Designing a small helical binder for a rhodanese-like protein

How can a small protein grip a surface where greasy side chains lie among charges and exposed backbone groups? It has to cover the hydrocarbon while giving a partner to each polar group it takes away from water. That was the problem posed by this site on a rhodanese-like domain-containing protein from Ilyomonas limi. All structures and binding effects described here were computed, and none is an experimental finding.

The target sequence was: MRPAITKQEVQLLQQTNASVKMVDIRAIEEYEKQHIPRVMNIPAEHLNDNLIVFDREDIIVCICTHGKERSQQAAELLYHQGFKNTFYLLGGTAGWLNQETPLAKASTDISLLHLEAAMNNREN

The starting binder, 63 residues long, was: SEKSDEEYFEEFLEAVKNYGPFEDGEELLLYVRIAAIQQNEDYSPEEKEELIEEIKEQLEELQ

Predicted structure:
């Protein structure tokens, strides 16, 4: 299961030379109502048809409204297609625009989500 | 404490340089998480050290 990533963590990566691609996987109607500025929209049902937009070294962040099952499933799809640096945004569009996902809480949640050993909430 | 904030940020930058298209990004995520904790003004130094130690244990299991 692919882990979540927080807004602060994405922003730290964006300050490096890493290739970070944020993708909103909602339907265009939801995207047009409210979306994170400058984030591309590729509805989930079209991800497999649009893989050419991604490079293998991209850090890909899948985004839905609240950062739940849909964005997690999109991250899993891209991971199984060979994009090994794929995550989903904790809190989604709503959390990003509300701006205050506490890092300690997010890190705890992400620890529980660590893949085969889970990113454990004891934790780290 | 063994490492300064600058040393942890340098580890994060090194992890970014070394990640690749065929590597699982979970290790990179743990390094970025450490950097994020170090920059968080809401944590005391003791809280940062505790949180980072937990993440270092996870890094050791991946490596």
């Amino acid at each position: 299961m692919r882990p979540a990533i927080t807004k602060q963590e994405v922003q730290l990566l964006q300050q490096t030379n890493a290739s970070v691609k944020m993708v909103d996987i909602r339907a265009i109607e939801e995207y047009e109502k409210q979306h994170i500025p400058r984030v591309m929209n590729i509805p989930a049902e079209h991800l497999n048809d649009n893989l050419i937009v991604f490079d293998r070294e991209d850090i890909i962040v899948c985004i839905c409204t609240h950062g739940k099952e849909r964005s997690q499933q999109a991250a899993e799809l891209l991971y199984h297609q060979g994009f090994k640096n794929t995550f989903y945004l904790l809190g989604g569009t709503a959390g990003w625009l509300n701006q205050e996902t506490p890092l300690a809480k997010a890190s705890t949640d992400i620890s529980l989500l660590h893949l085969e050993a889970a990113m454990n909430n004891r934790e780290n | 404490s063994e490492k300064s904030d600058e040393e942890y940020f340098e580890e994060f930058l090194e992890a970014v340089k070394n990640y690749g298209p065929f590597e699982d990004g979970e290790e990179l995520l743990l390094y970025v998480r450490i950097a994020a904790i170090q920059q968080n003004e809401d944590y005391s130094p003791e809280e940062k050290e505790e949180l980072i130690e937990e993440i270092k244990e996870q890094l050791e299991e991946l490596q």

The binder's first helix laid F12 and V16 against the target's stretch from L12 to A18. Its second helix set L28, L29 and V32 against nonpolar target residues including I5, L13, I59 and F87, while binder D24 and R33 formed salt bridges with target R2 and E9. Each variant was made from, and compared with, the best design so far, called the reference.

The first variant was P21N + G25L + K56F. Binder P21 had rested against target R56 and E57, G25 had shared a backbone hydrogen bond with target K84, and K56 had no steady contact. The modelled interface deteriorated sharply. No reliable pose emerged, perhaps because leucine crowded a close backbone approach that glycine allowed, though the other substitutions may have contributed.

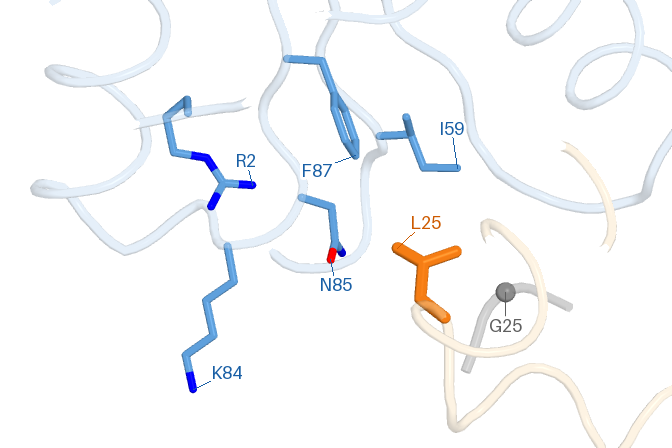
G25L is shown near target K84, N85 and F87, with the old residue in gray, the new one in orange and target residues in blue. These views use one predicted model apiece and draw its polar contacts as dashes; the text follows the consensus of the predictions, so the two can differ.

P21W + L28H + R33F replaced the same proline, a leucine touching target I59, and the arginine that paired with target E9 and lay against I110. This variant was predicted to bind far more weakly and could not be placed with confidence. Removing a salt bridge and putting a polar ring beside isoleucine were both plausible costs.

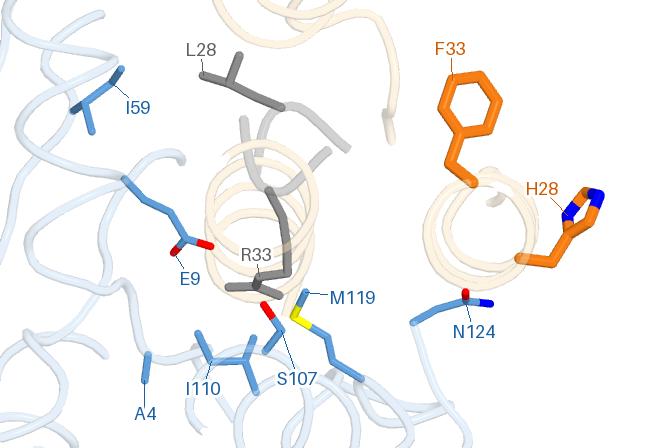
R33F and L28H are overlaid on the earlier pose, near target E9, I59 and I110.

In L13E + E23D + L28Y, the binder's L13 had only grazed target T16, E23 had brushed target K84 and N85, and L28 had covered target I59. Predicted binding was much weaker, and the pose became uncertain. Tyrosine may have been too bulky for the leucine's place, but its effect was not isolated.

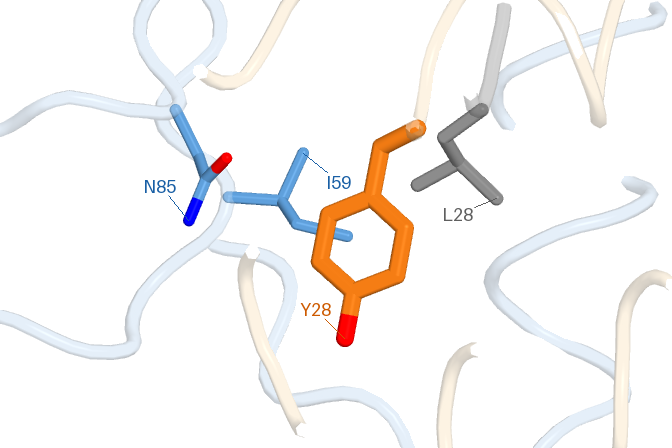
L28Y is shown beside target I59 and N85.

R33E reversed the charge of the binder residue facing target E9 and I110. The modelled interface deteriorated severely, leaving no dependable pose. A carboxylate would repel E9 where arginine had attracted it, which suggested that this charge pair helped hold the second helix in place.

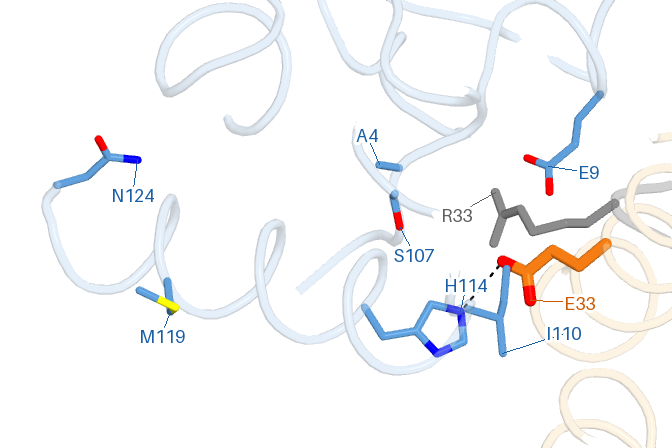
R33E appears among target A4, E9, I110 and H114.

Next came F12Y + A36N + N40I. Binder F12 had covered target L12, L13 and T16, A36 had nestled against target Q8 with a backbone hydrogen bond, and N40 had no lasting partner. Binding was predicted to be far weaker. With no trustworthy pose, the cause stayed open, although a hydroxyl among leucines or extra bulk beside Q8 could have interfered.

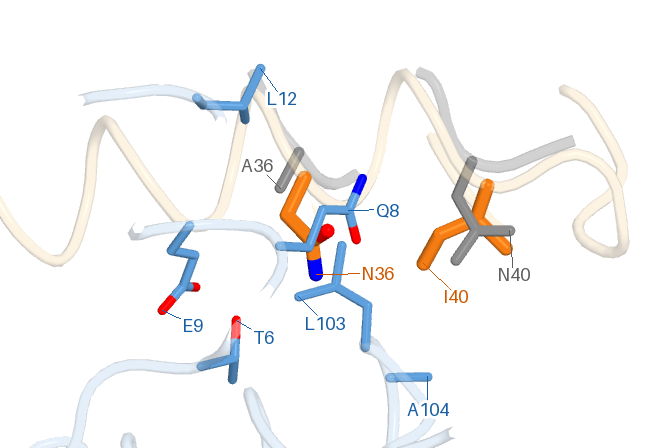
A36N and N40I are overlaid on the earlier pose, near target T6, Q8 and L12.

P21F, on its own, exchanged the first-helix proline that lay against target R56 and E57. The variant was predicted to bind more tightly and became the reference. Yet F21 made no steady target contact. The pose shifted, bringing binder D24 against target Y79 and binder R33 against target H114, while binder G20 lost its hydrogen bond to target N85. The benefit was probably indirect, and the contacts did not explain why phenylalanine suited this position.

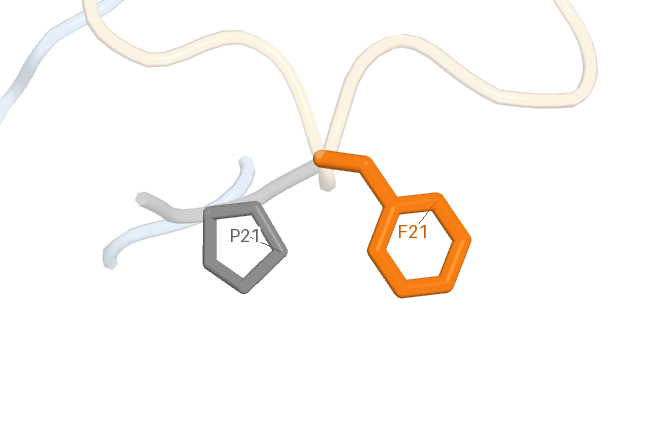
P21F is shown with the old binder laid onto the new pose.

With F21 in place, V16I + L28I + L59I altered the binder's valine on target T16, its leucine on target I59, and a third-helix leucine without a steady contact. The modelled interface deteriorated greatly. In a shifted pose, I16 met target A18, I28 only skimmed target L13 and N85, and R33 left target H114. Isoleucine branches closer to the backbone than leucine, which may have spoiled the fit at position 28.

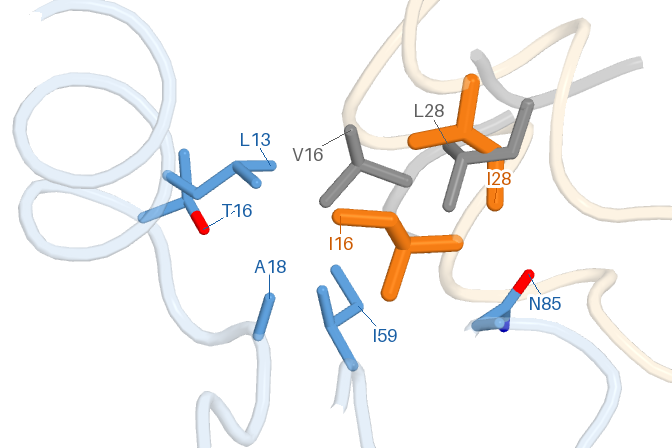
V16I and L28I appear with target L13, T16, A18, I59 and N85.

Of the binder residues changed in L13K + V16I + Y31H, only V16 had a steady partner, target T16. The modelled interface improved, and all three substitutions joined F21 in the new reference. K13 now lay against T16, I16 touched the target only lightly, and H31 made no steady contact. Binder F9 settled onto target L12, Q15 and T16, although D24 lost its packing against target Y79. Better seating of the first helix was a likely reason, but no single substitution could be credited.

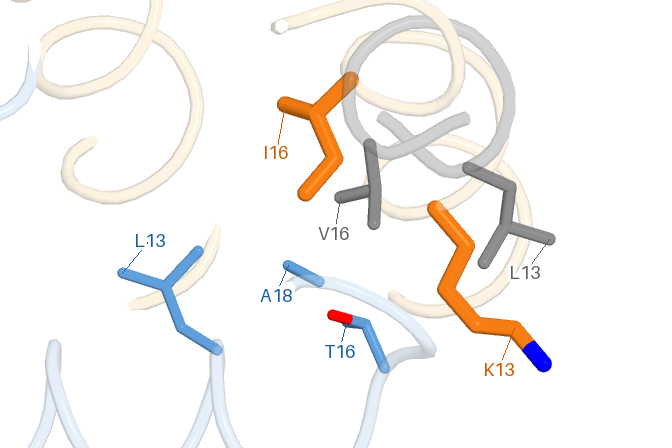
V16I and L13K are shown near target L13, T16 and A18.

F12I removed the binder ring that covered target L12 and T16. Much weaker binding was predicted. Isoleucine merely brushed target L13 and T16, and binder L28 lost contact with target N85. The shorter, branched side chain apparently could not cover this patch as the flat ring had, despite being hydrophobic too.

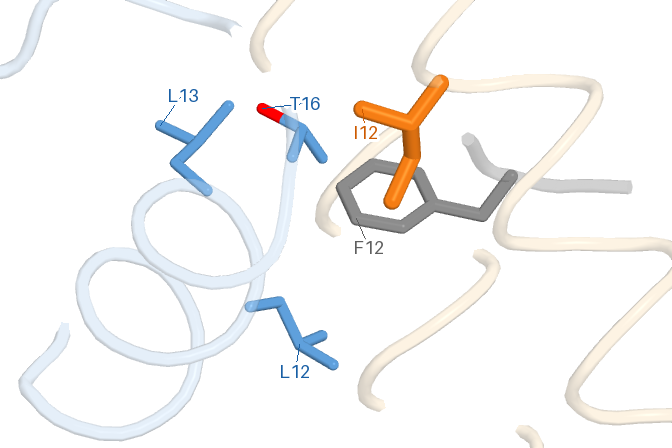
F12I is shown facing target L12, L13 and T16.

In Y19K + D24A + E54D, the binder's tyrosine had lain against target A18 and I59 and hydrogen-bonded to the backbone of S19 and E57. D24 had paired with target R2, and E54 had no steady partner. The modelled interface deteriorated markedly. The pose moved, and neither K19 nor D54 held a contact. Target R2 still found partners in the backbone of binder A24 and a salt bridge with E26, so losing the tyrosine may have been the larger cost.

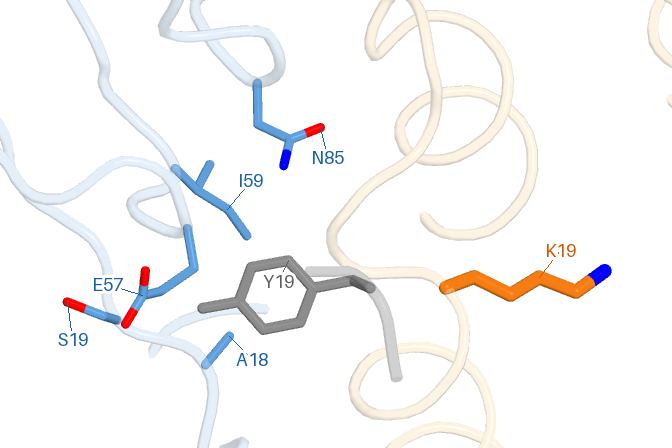
Y19K appears beside target A18, S19, E57 and I59.

E54R reversed a charge on the binder's third helix, where the glutamate had no steady target contact. Predicted binding was essentially unchanged, and the reference was kept. In a shifted pose, R54 formed a salt bridge with target E116, while binder Y43 and Q58 reached target D109 and M119. These peripheral contacts may only have repaid the cost of displacing water.

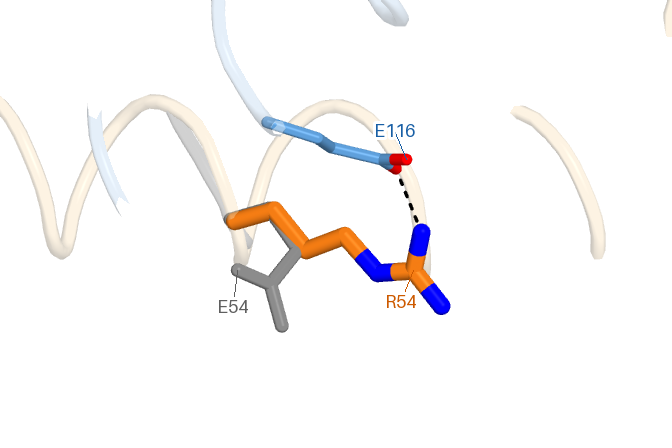
E54R is shown with target E116, the old binder laid onto the new pose.

F9Q + A35L + E54Y changed the binder ring on target L12, Q15 and T16, an alanine grazing L12, and the unengaged glutamate. The variant was predicted to bind far more weakly. As the pose shifted, Y54 reached target L115 and L35 still only grazed L12, but Q9 held nothing, and binder F12, K13 and Y19 each lost an interaction. Loosening of the first helix probably outweighed the gains.

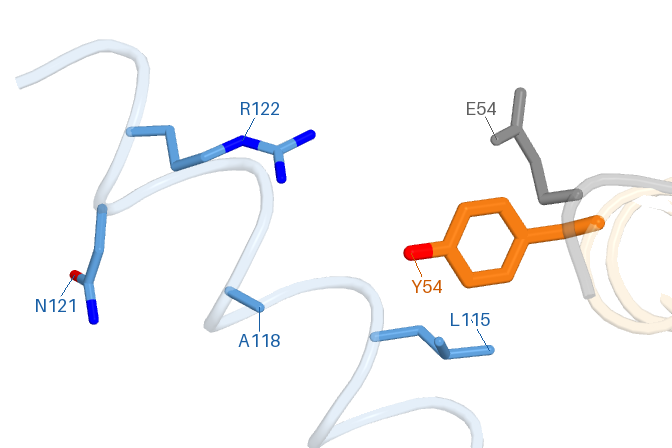
E54Y appears near target L115, A118 and R122.

Y19W + I37L + E54R replaced the binder tyrosine bonded to the target backbone at S19 and E57, along with two residues lacking steady contacts. A large deterioration of the modelled interface followed. The binder moved, W19 scarcely reached target N85, and neither L37 nor R54 engaged. Tryptophan is aromatic but lacks tyrosine's hydroxyl and shape, both of which this target site probably favored.

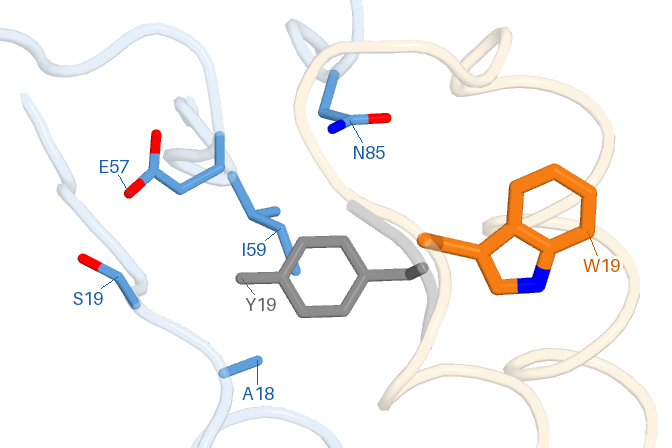
Y19W is shown with target S19, E57, I59 and N85.

For F12W + Q39K + L51Y, binder F12 had covered target L12 and T16, Q39 had also leaned on L12, and L51 had brushed target H114. Predicted binding weakened greatly. W12 touched target L12, L13 and T16, but K39 and Y51 made only glancing contacts, and binder F9 and V32 lost packing. The larger ring may have displaced its neighbours, though it was not tested alone.

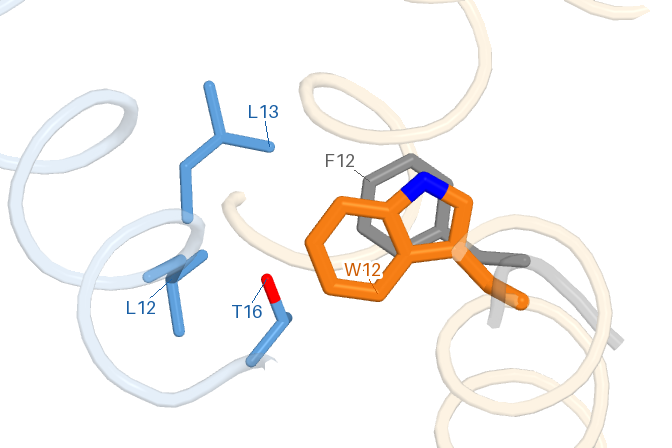
F12W appears against target L12, L13 and T16.

A35K lengthened a second-helix side chain that had just grazed target L12. This variant was predicted to bind more weakly. Lysine settled against L12 and binder I16 met target T16, but binder F9 lost its hold on target L12, Q15 and T16. The lysine seemed to compete with F9 for the same surface.

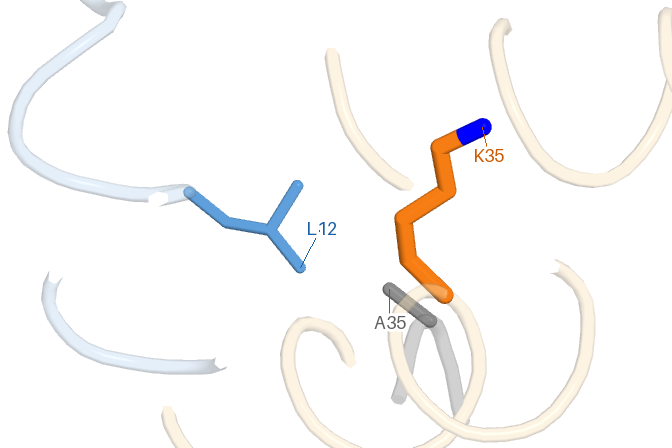
A35K is shown next to target L12.

G25E + R33Y + A36S altered the binder's second helix. G25 and A36 had made backbone hydrogen bonds to target K84 and Q8, while R33 had paired with target E9, bonded to the backbone of A4 and touched L113. The modelled interface deteriorated drastically, and no credible pose remained. Loss of the arginine was a likely contributor, as R33E had suggested, and crowding at position 25 may have added to it.

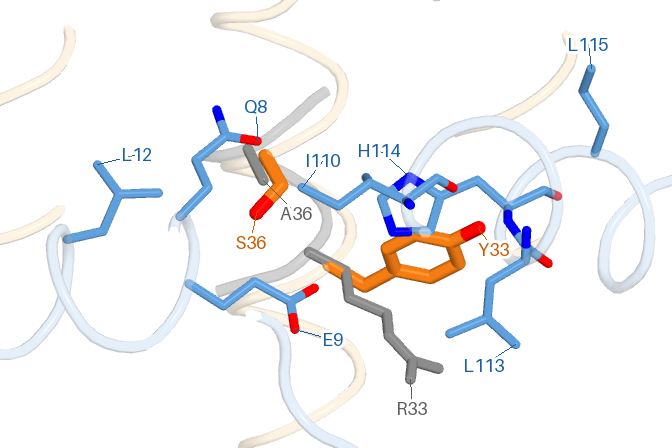
R33Y and A36S are overlaid on the earlier pose, near target Q8, E9 and L113.

The best design overall carried L13K + V16I + P21F + Y31H. It had a confidently modelled interface and was predicted to bind far more tightly than the starting binder.

Its sequence was: SEKSDEEYFEEFKEAIKNYGFFEDGEELLLHVRIAAIQQNEDYSPEEKEELIEEIKEQLEELQ

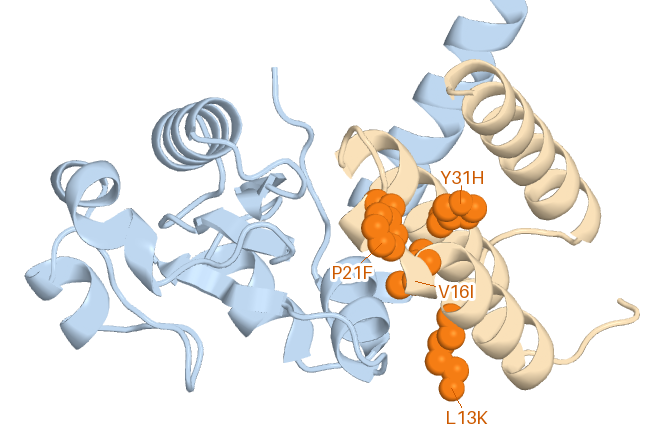
The whole final complex is shown with the target in pale blue, the binder in pale orange and the substituted side chains as orange spheres.

What, then, did this target want? On the binder's first helix, the predictions favored phenylalanines at 9 and 12 over target L12 and T16, with K13 alongside, and a tyrosine at 19 that combined packing with hydrogen bonds to the target backbone. On the second helix they favored glycine at 25 near target K84, leucine at 28 on target I59, arginine at 33 opposite target E9, and small residues at 35 and 36. Nonpolar L29 and V32, never varied, completed that face, flanked by acidic D24 at target R2 and Q39 on target L12. Among these preferences, those at 12, 33 and 35 rested on single substitutions, and the rest were less certain. The predictions argued against reversing the charge at 33, replacing the contacting aromatic rings, crowding the close backbone approaches, or gaining peripheral contacts at the expense of the first helix.